A nanobody against an AsnC/Lrp ligand binding domain

An isoleucine near the end of a helix offers its hydrophobic side chain beside the open edge of a strand. It marks the site used here on the target, a transcription regulator AsnC/Lrp ligand binding domain-containing protein. Every structure and outcome below was computed, and none was tested by experiment.

Target sequence: MLAFVHIEVTQGNLDEVGDALASVPEIVEAFSTTGGGDLLARVVARDNAHLEDVVQKLISLPGVVRTRTEVALRERVPHRLLPLVEAVGRAARR

Starting nanobody: QVQLQESGGGLVQSGGSLRLSCAASRNISDFSLMGWYRQAPGNQRELVASISKSGKPEYVDSVKGRFTISRDIAENTVYLQMNSLNPEDTAVYYCKGILHRGSDYLAYWGKGTQVTVSS

Computed backbone of the complex, before any changes:
Amino acid sequence: MLAFVHIEVTQGNLDEVGDALASVPEIVEAFSTTGGGDLLARVVARDNAHLEDVVQKLISLPGVVRTRTEVALRERVPHRLLPLVEAVGRAARR
Amino acid sequence: QVQLQESGGGLVQSGGSLRLSCAASRNISDFSLMGWYRQAPGNQRELVASISKSGKPEYVDSVKGRFTISRDIAENTVYLQMNSLNPEDTAVYYCKGILHRGSDYLAYWGKGTQVTVSS
């Protein structure tokens, strides 16, 4: 199952928390973000119990003050690059 | 809001013992996890011990066999019994509680209590 975890950190701890995310194998990618959250992580887990274990690891990090988890339901558009490559190719032609 | 208040810190000689208490302003059985962290000067705050909602304790290797985390649900208090203390245990000790609300986890910290272990 796939989820998106928004992570809020204390001031001055963004880099350290961000680096610590690399040690969590269930995080397949993560980003610093603008807006209301500090980090956004894409998490892959076997089931709800496994996802909860991952979220517990994240909230246990010293610089983390809040997590918010959104579980992905139906995949609407799969991860892909070819349509973008084609669109850029068309725009570059005269 | 949630308030956590540590007590029981102080000065102790090497080999001595201290018991830290963390009193919570709400029912501690509501926390998905409670724990003790410590921070020595110039270092980052690090986990020492935690206790799950079901009461299962976990410890970092450096304190296993010396420290015991426990709780008293009736008194809304989590304890850290620290035995065989050495100067490397000198730090400010913080209580942390984690609440689960819907899709959110929220961390709450106490203000800390100083533990100083003299040689």

Numbering runs sequentially along each chain, without an antibody scheme. In the starting model, the binder's CDR3 lay along the target strand, with Ser103, Tyr105 and Ala107 making backbone hydrogen bonds to Thr69, Thr67 and Val65. The binder's Ile98, Tyr105 and Ala107 surrounded that isoleucine, Ile59. From the framework, Tyr37 bonded to the backbone of target Ser60, Gln44 bonded to Glu16, and Arg45 and Trp109 rested on Pro62. This was the first working design, the best so far, on which each variant was built and against which it was compared. Substitutions always refer to the binder.

The first variant, D104W in CDR3, left predicted affinity about the same. Aspartate had formed a salt bridge with target Arg66 and leaned on Arg68, while tryptophan lay against both. An aromatic face suits arginine and may have offset the lost charge pair. The working design stayed as it was.

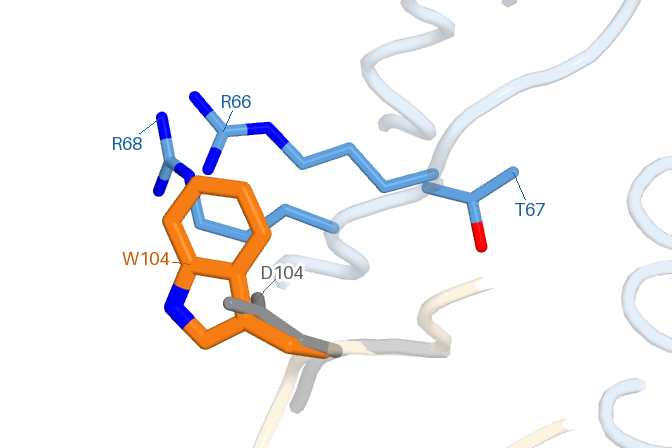
D104W beside target Arg66 and Arg68, with the old side chain gray, the new one orange and target residues blue. Each close-up shows one of several predicted models, with close polar atoms joined by dashes; some don't hold up in repeat predictions, and the text doesn't count them.

Combining K96R, I98R and D104P was predicted to destabilize the complex. Lys96 had bonded to the backbone of target Ile59 and Ser60, and Ile98 had touched Ile59. The variant could not be placed reliably, so its contacts are unknown. A charge beside Ile59 or a proline in the paired strand could each have been costly.

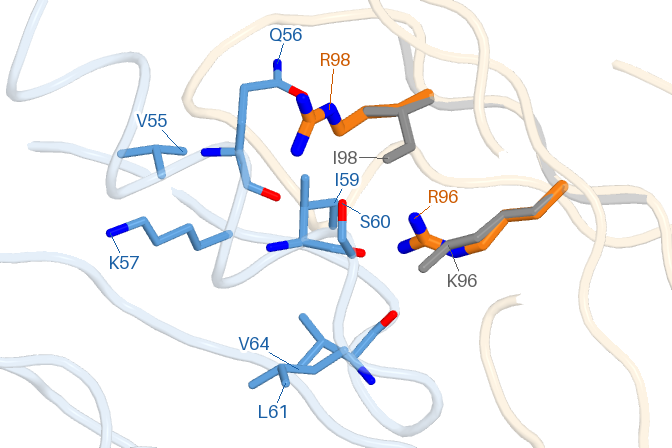
K96R and I98R near target Ile59 and Ser60, laid onto the earlier design's pose.

Predicted affinity also fell with I98L, S103A and Y105I, which gave no dependable model. Tyr105 had covered the target's Val55, Gln56 and Ile59 and hydrogen bonded to Glu52. Isoleucine cannot make that side-chain bond, but the three substitutions cannot be judged separately.

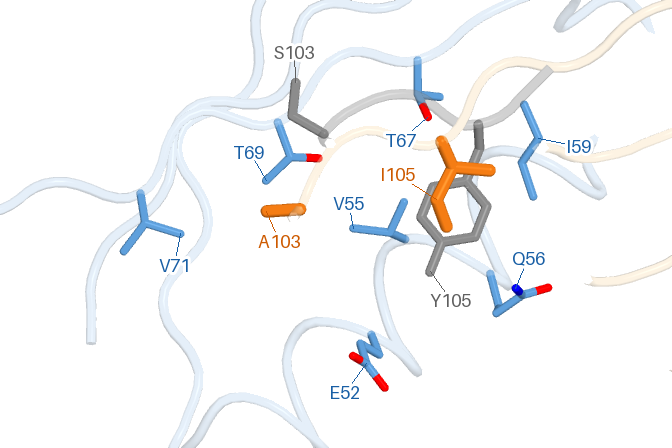
Y105I and S103A with target Glu52, Val55, Ile59 and Thr69.

D104R alone lowered predicted affinity and left the binding geometry uncertain. It put a positive charge where aspartate had paired with target Arg66, close to Arg68. Since neutral tryptophan had been tolerated, repulsion is a likelier cause than the missing salt bridge.

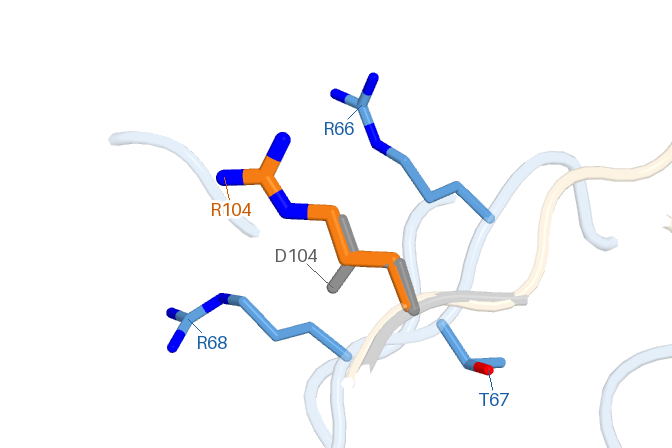
D104R beside target Arg66 and Arg68.

A107F was predicted to destabilize the complex, and no clear arrangement emerged. The alanine's methyl group had fitted against target Ile59 and Val65 while its backbone paired with Val65. A phenyl ring probably needs more room than that pairing allows.

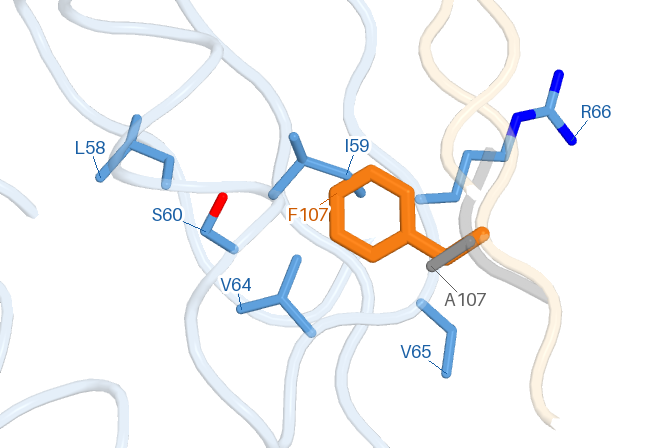
A107F near target Ile59 and Val65, laid onto the earlier design's pose.

With Y105S, predicted affinity held roughly steady. Serine gave up the contacts with target Glu52, Val55 and Gln56, but still touched Ile59 and kept the backbone bond to Thr67. The strand pairing apparently mattered more here than the ring. Without a gain, the substitution was not kept.

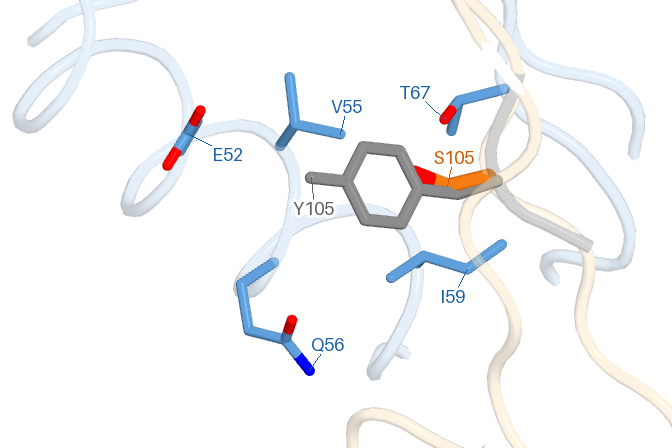
Y105S with target Glu52, Val55, Ile59 and Thr67.

Y105G, L106G and A107P together brought predicted affinity down, with no trustworthy placement. They altered the stretch that paired with target Thr67 and Val65, including Leu106, which had rested on Arg66. Glycines loosen a strand and proline lacks a backbone NH, so the pairing may have failed.

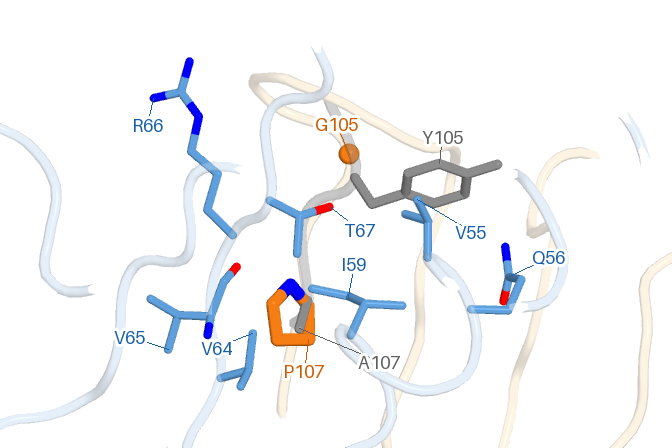
Y105G and A107P along target Val65 to Thr67, laid onto the earlier design's pose.

The next variant carried L33F, I98D and Y105F, and its predicted affinity fell. Leu33, in CDR1, had made no steady contact, and the new contacts could not be established. Aspartate beside the hydrophobic target Ile59 is a plausible culprit, though it was never tested alone.

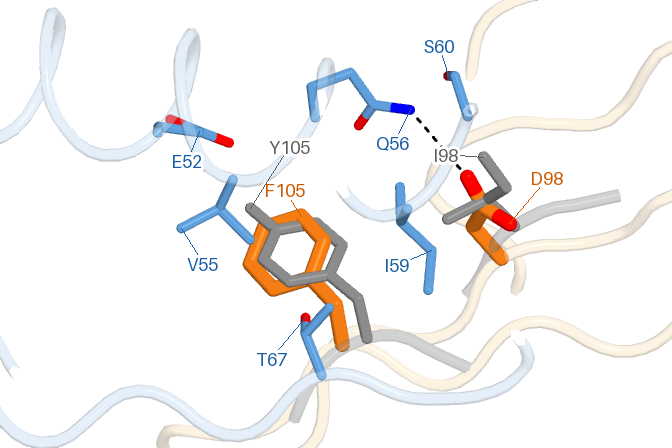
Y105F and I98D near target Glu52, Val55 and Ile59.

A107G reduced predicted affinity and left the nanobody without a well-defined position. Glycine removes the methyl group that met target Ile59 and Val65 and makes the backbone more flexible. Taken with A107F, this suggests a space suited to a small side chain.

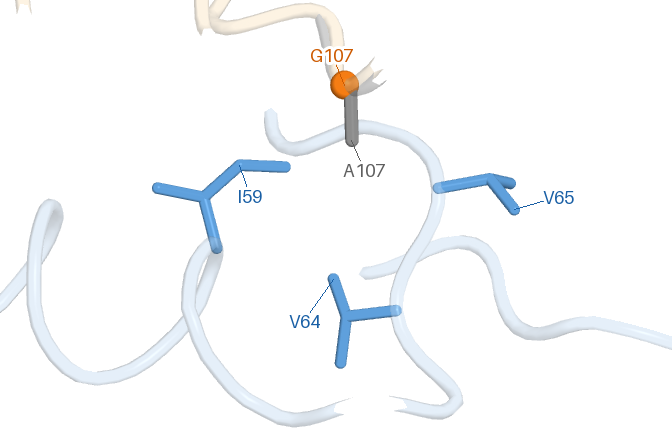
A107G beside target Ile59 and Val65.

K96W made little difference to predicted affinity. Lysine's hydrogen bonds to the target backbone at Ile59 and Ser60 gave way to tryptophan resting on Ser60. Lysine suits the free carbonyls at a helix end, but the exchange seems to have been about even, and it stayed.

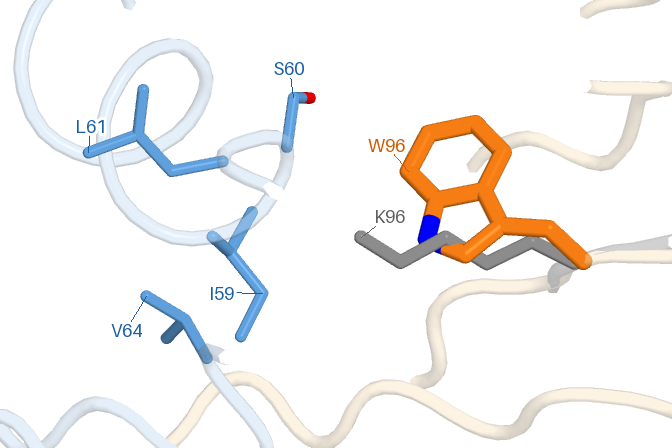
K96W near target Ile59 and Ser60.

In CDR1, S32L was predicted to destabilize the complex. Ser32 had no consistent contact with the target, and the variant yielded no convincing model, so the contacts do not explain the loss.

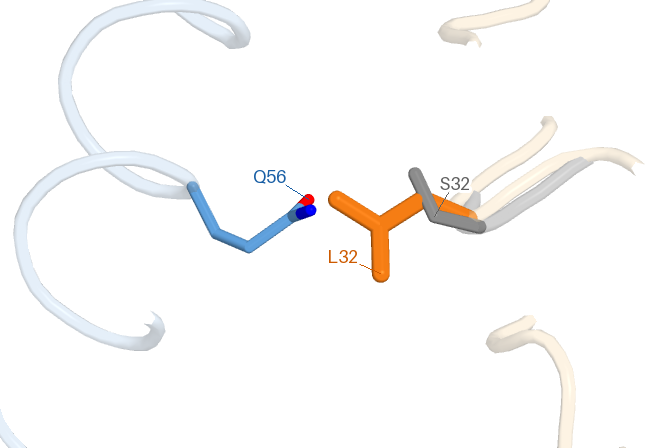
S32L near target Gln56, laid onto the earlier design's pose.

S103W raised predicted affinity sharply. Serine had offered only its backbone bonding to target Thr69. Tryptophan kept that and settled against Leu51, Glu52, Val55 and Thr69, although the binder's Asp104 lost touch with Arg68. The large ring probably covered a mostly hydrophobic patch between helix and strand that serine had left open. This variant became the working design.

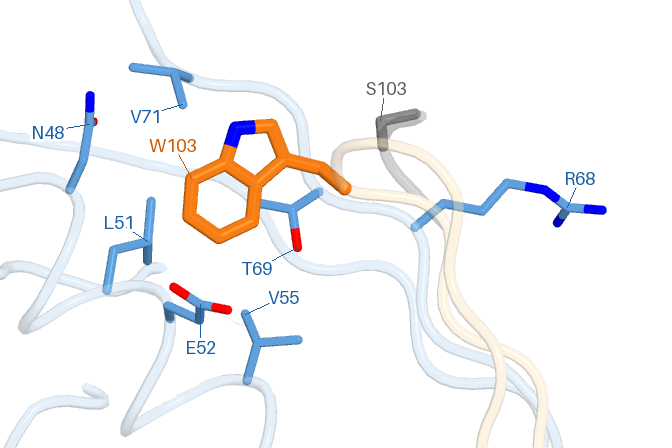
S103W with target Leu51, Glu52, Val55 and Thr69.

On this new background, Y105K caused a steep fall in predicted affinity, and no reliable pose was found. Lysine might have been expected to pair with target Glu52, but it also brought charge to where tyrosine had covered Val55 and Ile59. Serine's earlier tolerance suggests that this charge mattered more than losing the ring.

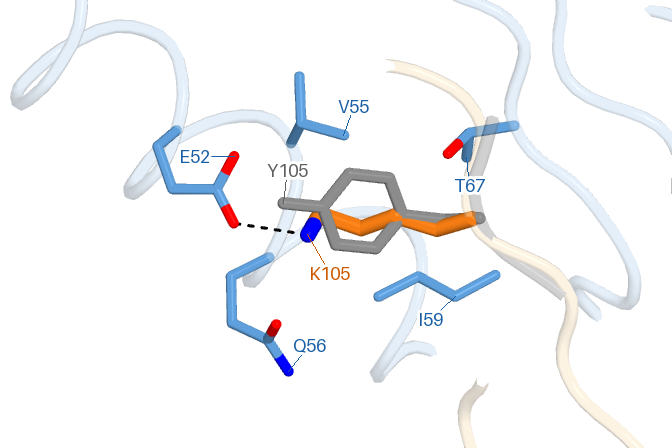
Y105K near target Glu52, Val55 and Ile59.

Predicted affinity was essentially unchanged by L106F. Phenylalanine lay against target Arg66 as leucine had, and the extra bulk found no new partner. Leucine was retained.

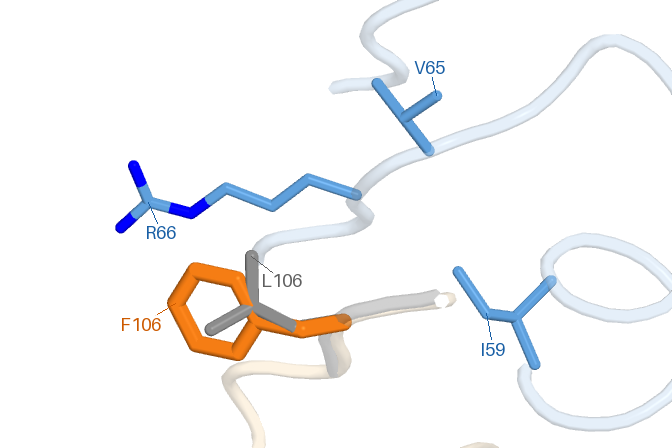
L106F beside target Arg66.

D104Q, Y105I and A107L were predicted to destabilize the complex greatly, leaving its geometry unresolved. They removed the charge that paired with target Arg66, replaced the ring over Val55 and enlarged the side chain facing Ile59. Crowding at 107 would agree with A107F, but the blame cannot be assigned.

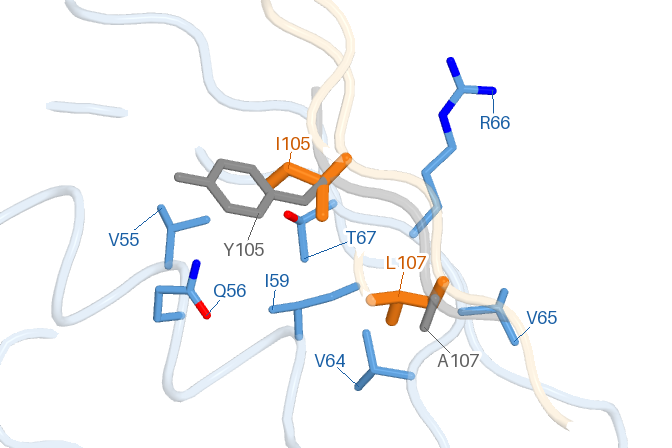
Y105I and A107L near target Val55, Ile59 and Val65, laid onto the earlier design's pose.

With S32T, W103F and L106N, predicted affinity fell. Thr32, like serine, only grazed target Gln56. Phe103 reached Asn48 and Val71 but left Val55, and Asn106 hydrogen bonded to Arg66 and Arg68. The binder's Asp104 and Tyr105 made new bonds near Arg68 and Thr69, yet lost their respective links to Arg66 and Glu52. Perhaps the smaller ring let the loop shift, and the new bonds did not repay what was lost.

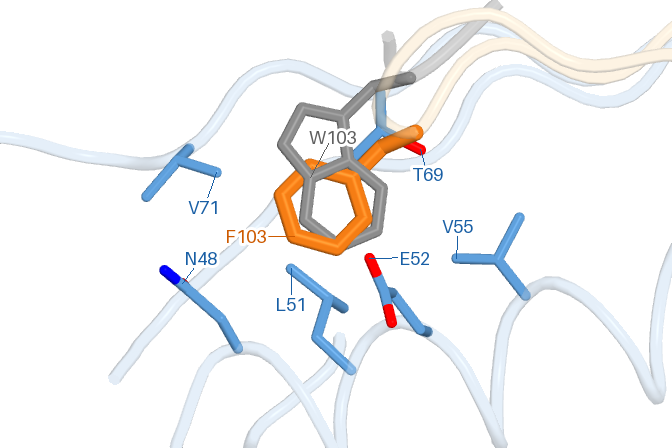
W103F with target Asn48, Leu51, Val55 and Val71.

I98V was predicted to stabilize the complex. Valine touched target Ile59 just as isoleucine had. Nearby, the binder's Tyr37 came to rest on Ser60, while Lys96 lost its bond to that residue's backbone. The shorter side chain may have let the surfaces settle together, though these small shifts do not fully explain the gain. Val98 joined Trp103 in the working design.

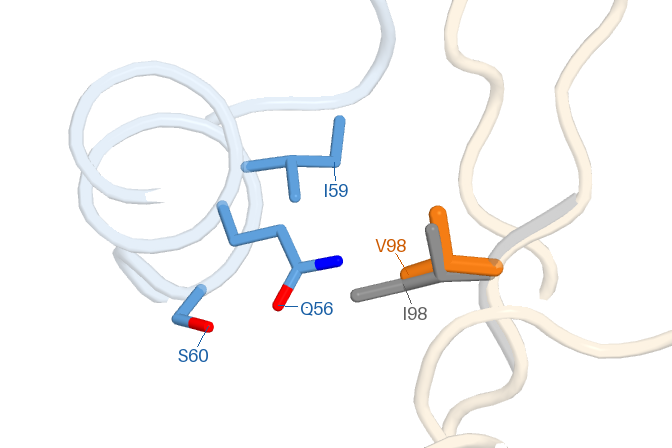
I98V near target Gln56, Ile59 and Ser60.

Predicted affinity rose with L33W, D104E and L106T. Leu33 had only brushed target Gln56 and Ser60, whereas tryptophan hydrogen bonded to Gln56 and lay against Ser60, which Tyr37 no longer packed against. Glu104 touched Arg66 without aspartate's salt bridge or its contact with Arg68. Thr106 replaced leucine's nonpolar contact with a hydrogen bond to Arg66. Both the longer reach from CDR1 and the polar partner for arginine could have helped, and all three substitutions were carried forward.

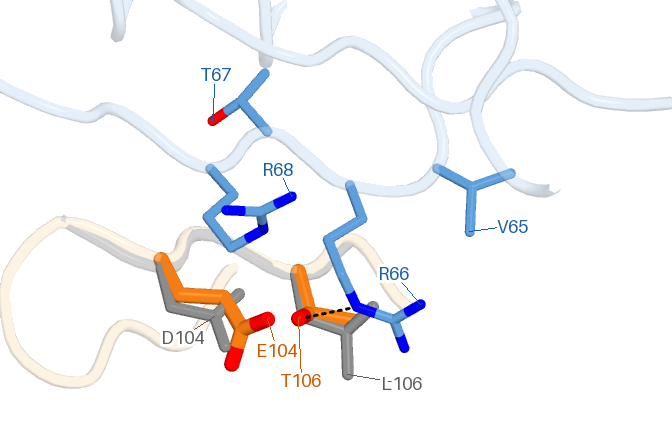
D104E and L106T beside target Arg66 and Arg68.

E104K, T106D and A107L together sent predicted affinity far lower. Asp106 formed a salt bridge with target Arg66, but Lys104 placed a like charge beside it. Leu107 kept its backbone pairing and touched Val64 and Val65 as well as Ile59. Although the binder's Tyr105 gained a bond to Gln56, Trp33 lost its contacts with Gln56 and Ser60, and Tyr37 lost its bond to Ser60. Repulsion at 104 and a wedge at 107 would both fit the earlier single substitutions. The variant was set aside.

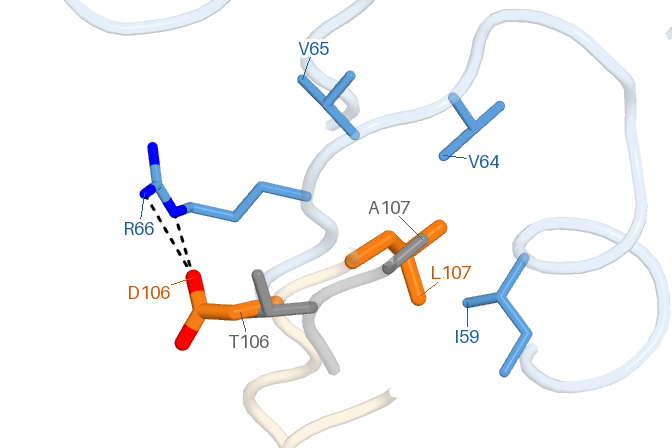
A107L and T106D with target Ile59, Val64, Val65 and Arg66.

The best design overall therefore carried L33W, I98V, S103W, D104E and L106T. Its interface was modelled with confidence, and its predicted affinity was far above that of the start.

Final nanobody: QVQLQESGGGLVQSGGSLRLSCAASRNISDFSWMGWYRQAPGNQRELVASISKSGKPEYVDSVKGRFTISRDIAENTVYLQMNSLNPEDTAVYYCKGVLHRGWEYTAYWGKGTQVTVSS

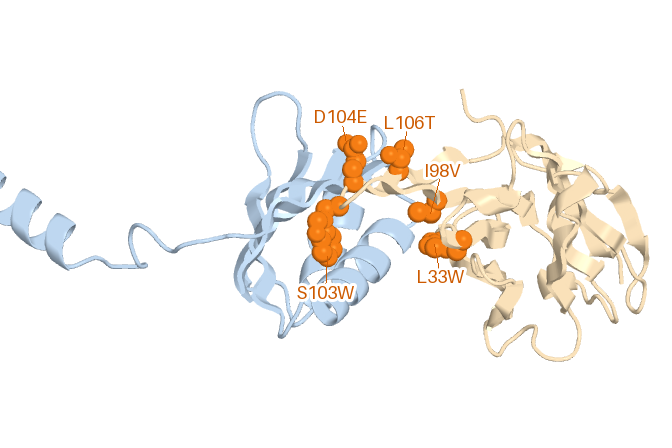
The whole final complex, with the target pale blue, the binder pale orange and side chains that differ from the start as orange spheres.

For this target, the predictions favor a CDR3 whose positions 103, 105 and 107 pair through the backbone with target Thr69, Thr67 and Val65. The clearest gain came from tryptophan at 103, covering Leu51, Glu52 and Val55. Around target Ile59, they favor valine at 98, alanine at 107 and an uncharged residue at 105, where tyrosine was kept and serine was tolerated in the starting design. Facing Arg66, an acidic or aromatic residue suited 104 without needing a salt bridge, and 106 accepted hydrophobic side chains or threonine. Trp33 against Gln56 and Ser60 was favored as part of a combination, and the framework contacts with Glu16, Ser60 and Pro62 were still present at the end. The predictions argue against positive charge at 104 or 105, bulk or glycine at 107 and leucine at 32 and, on evidence from combinations only, against charge at 98 or proline in the pairing strand.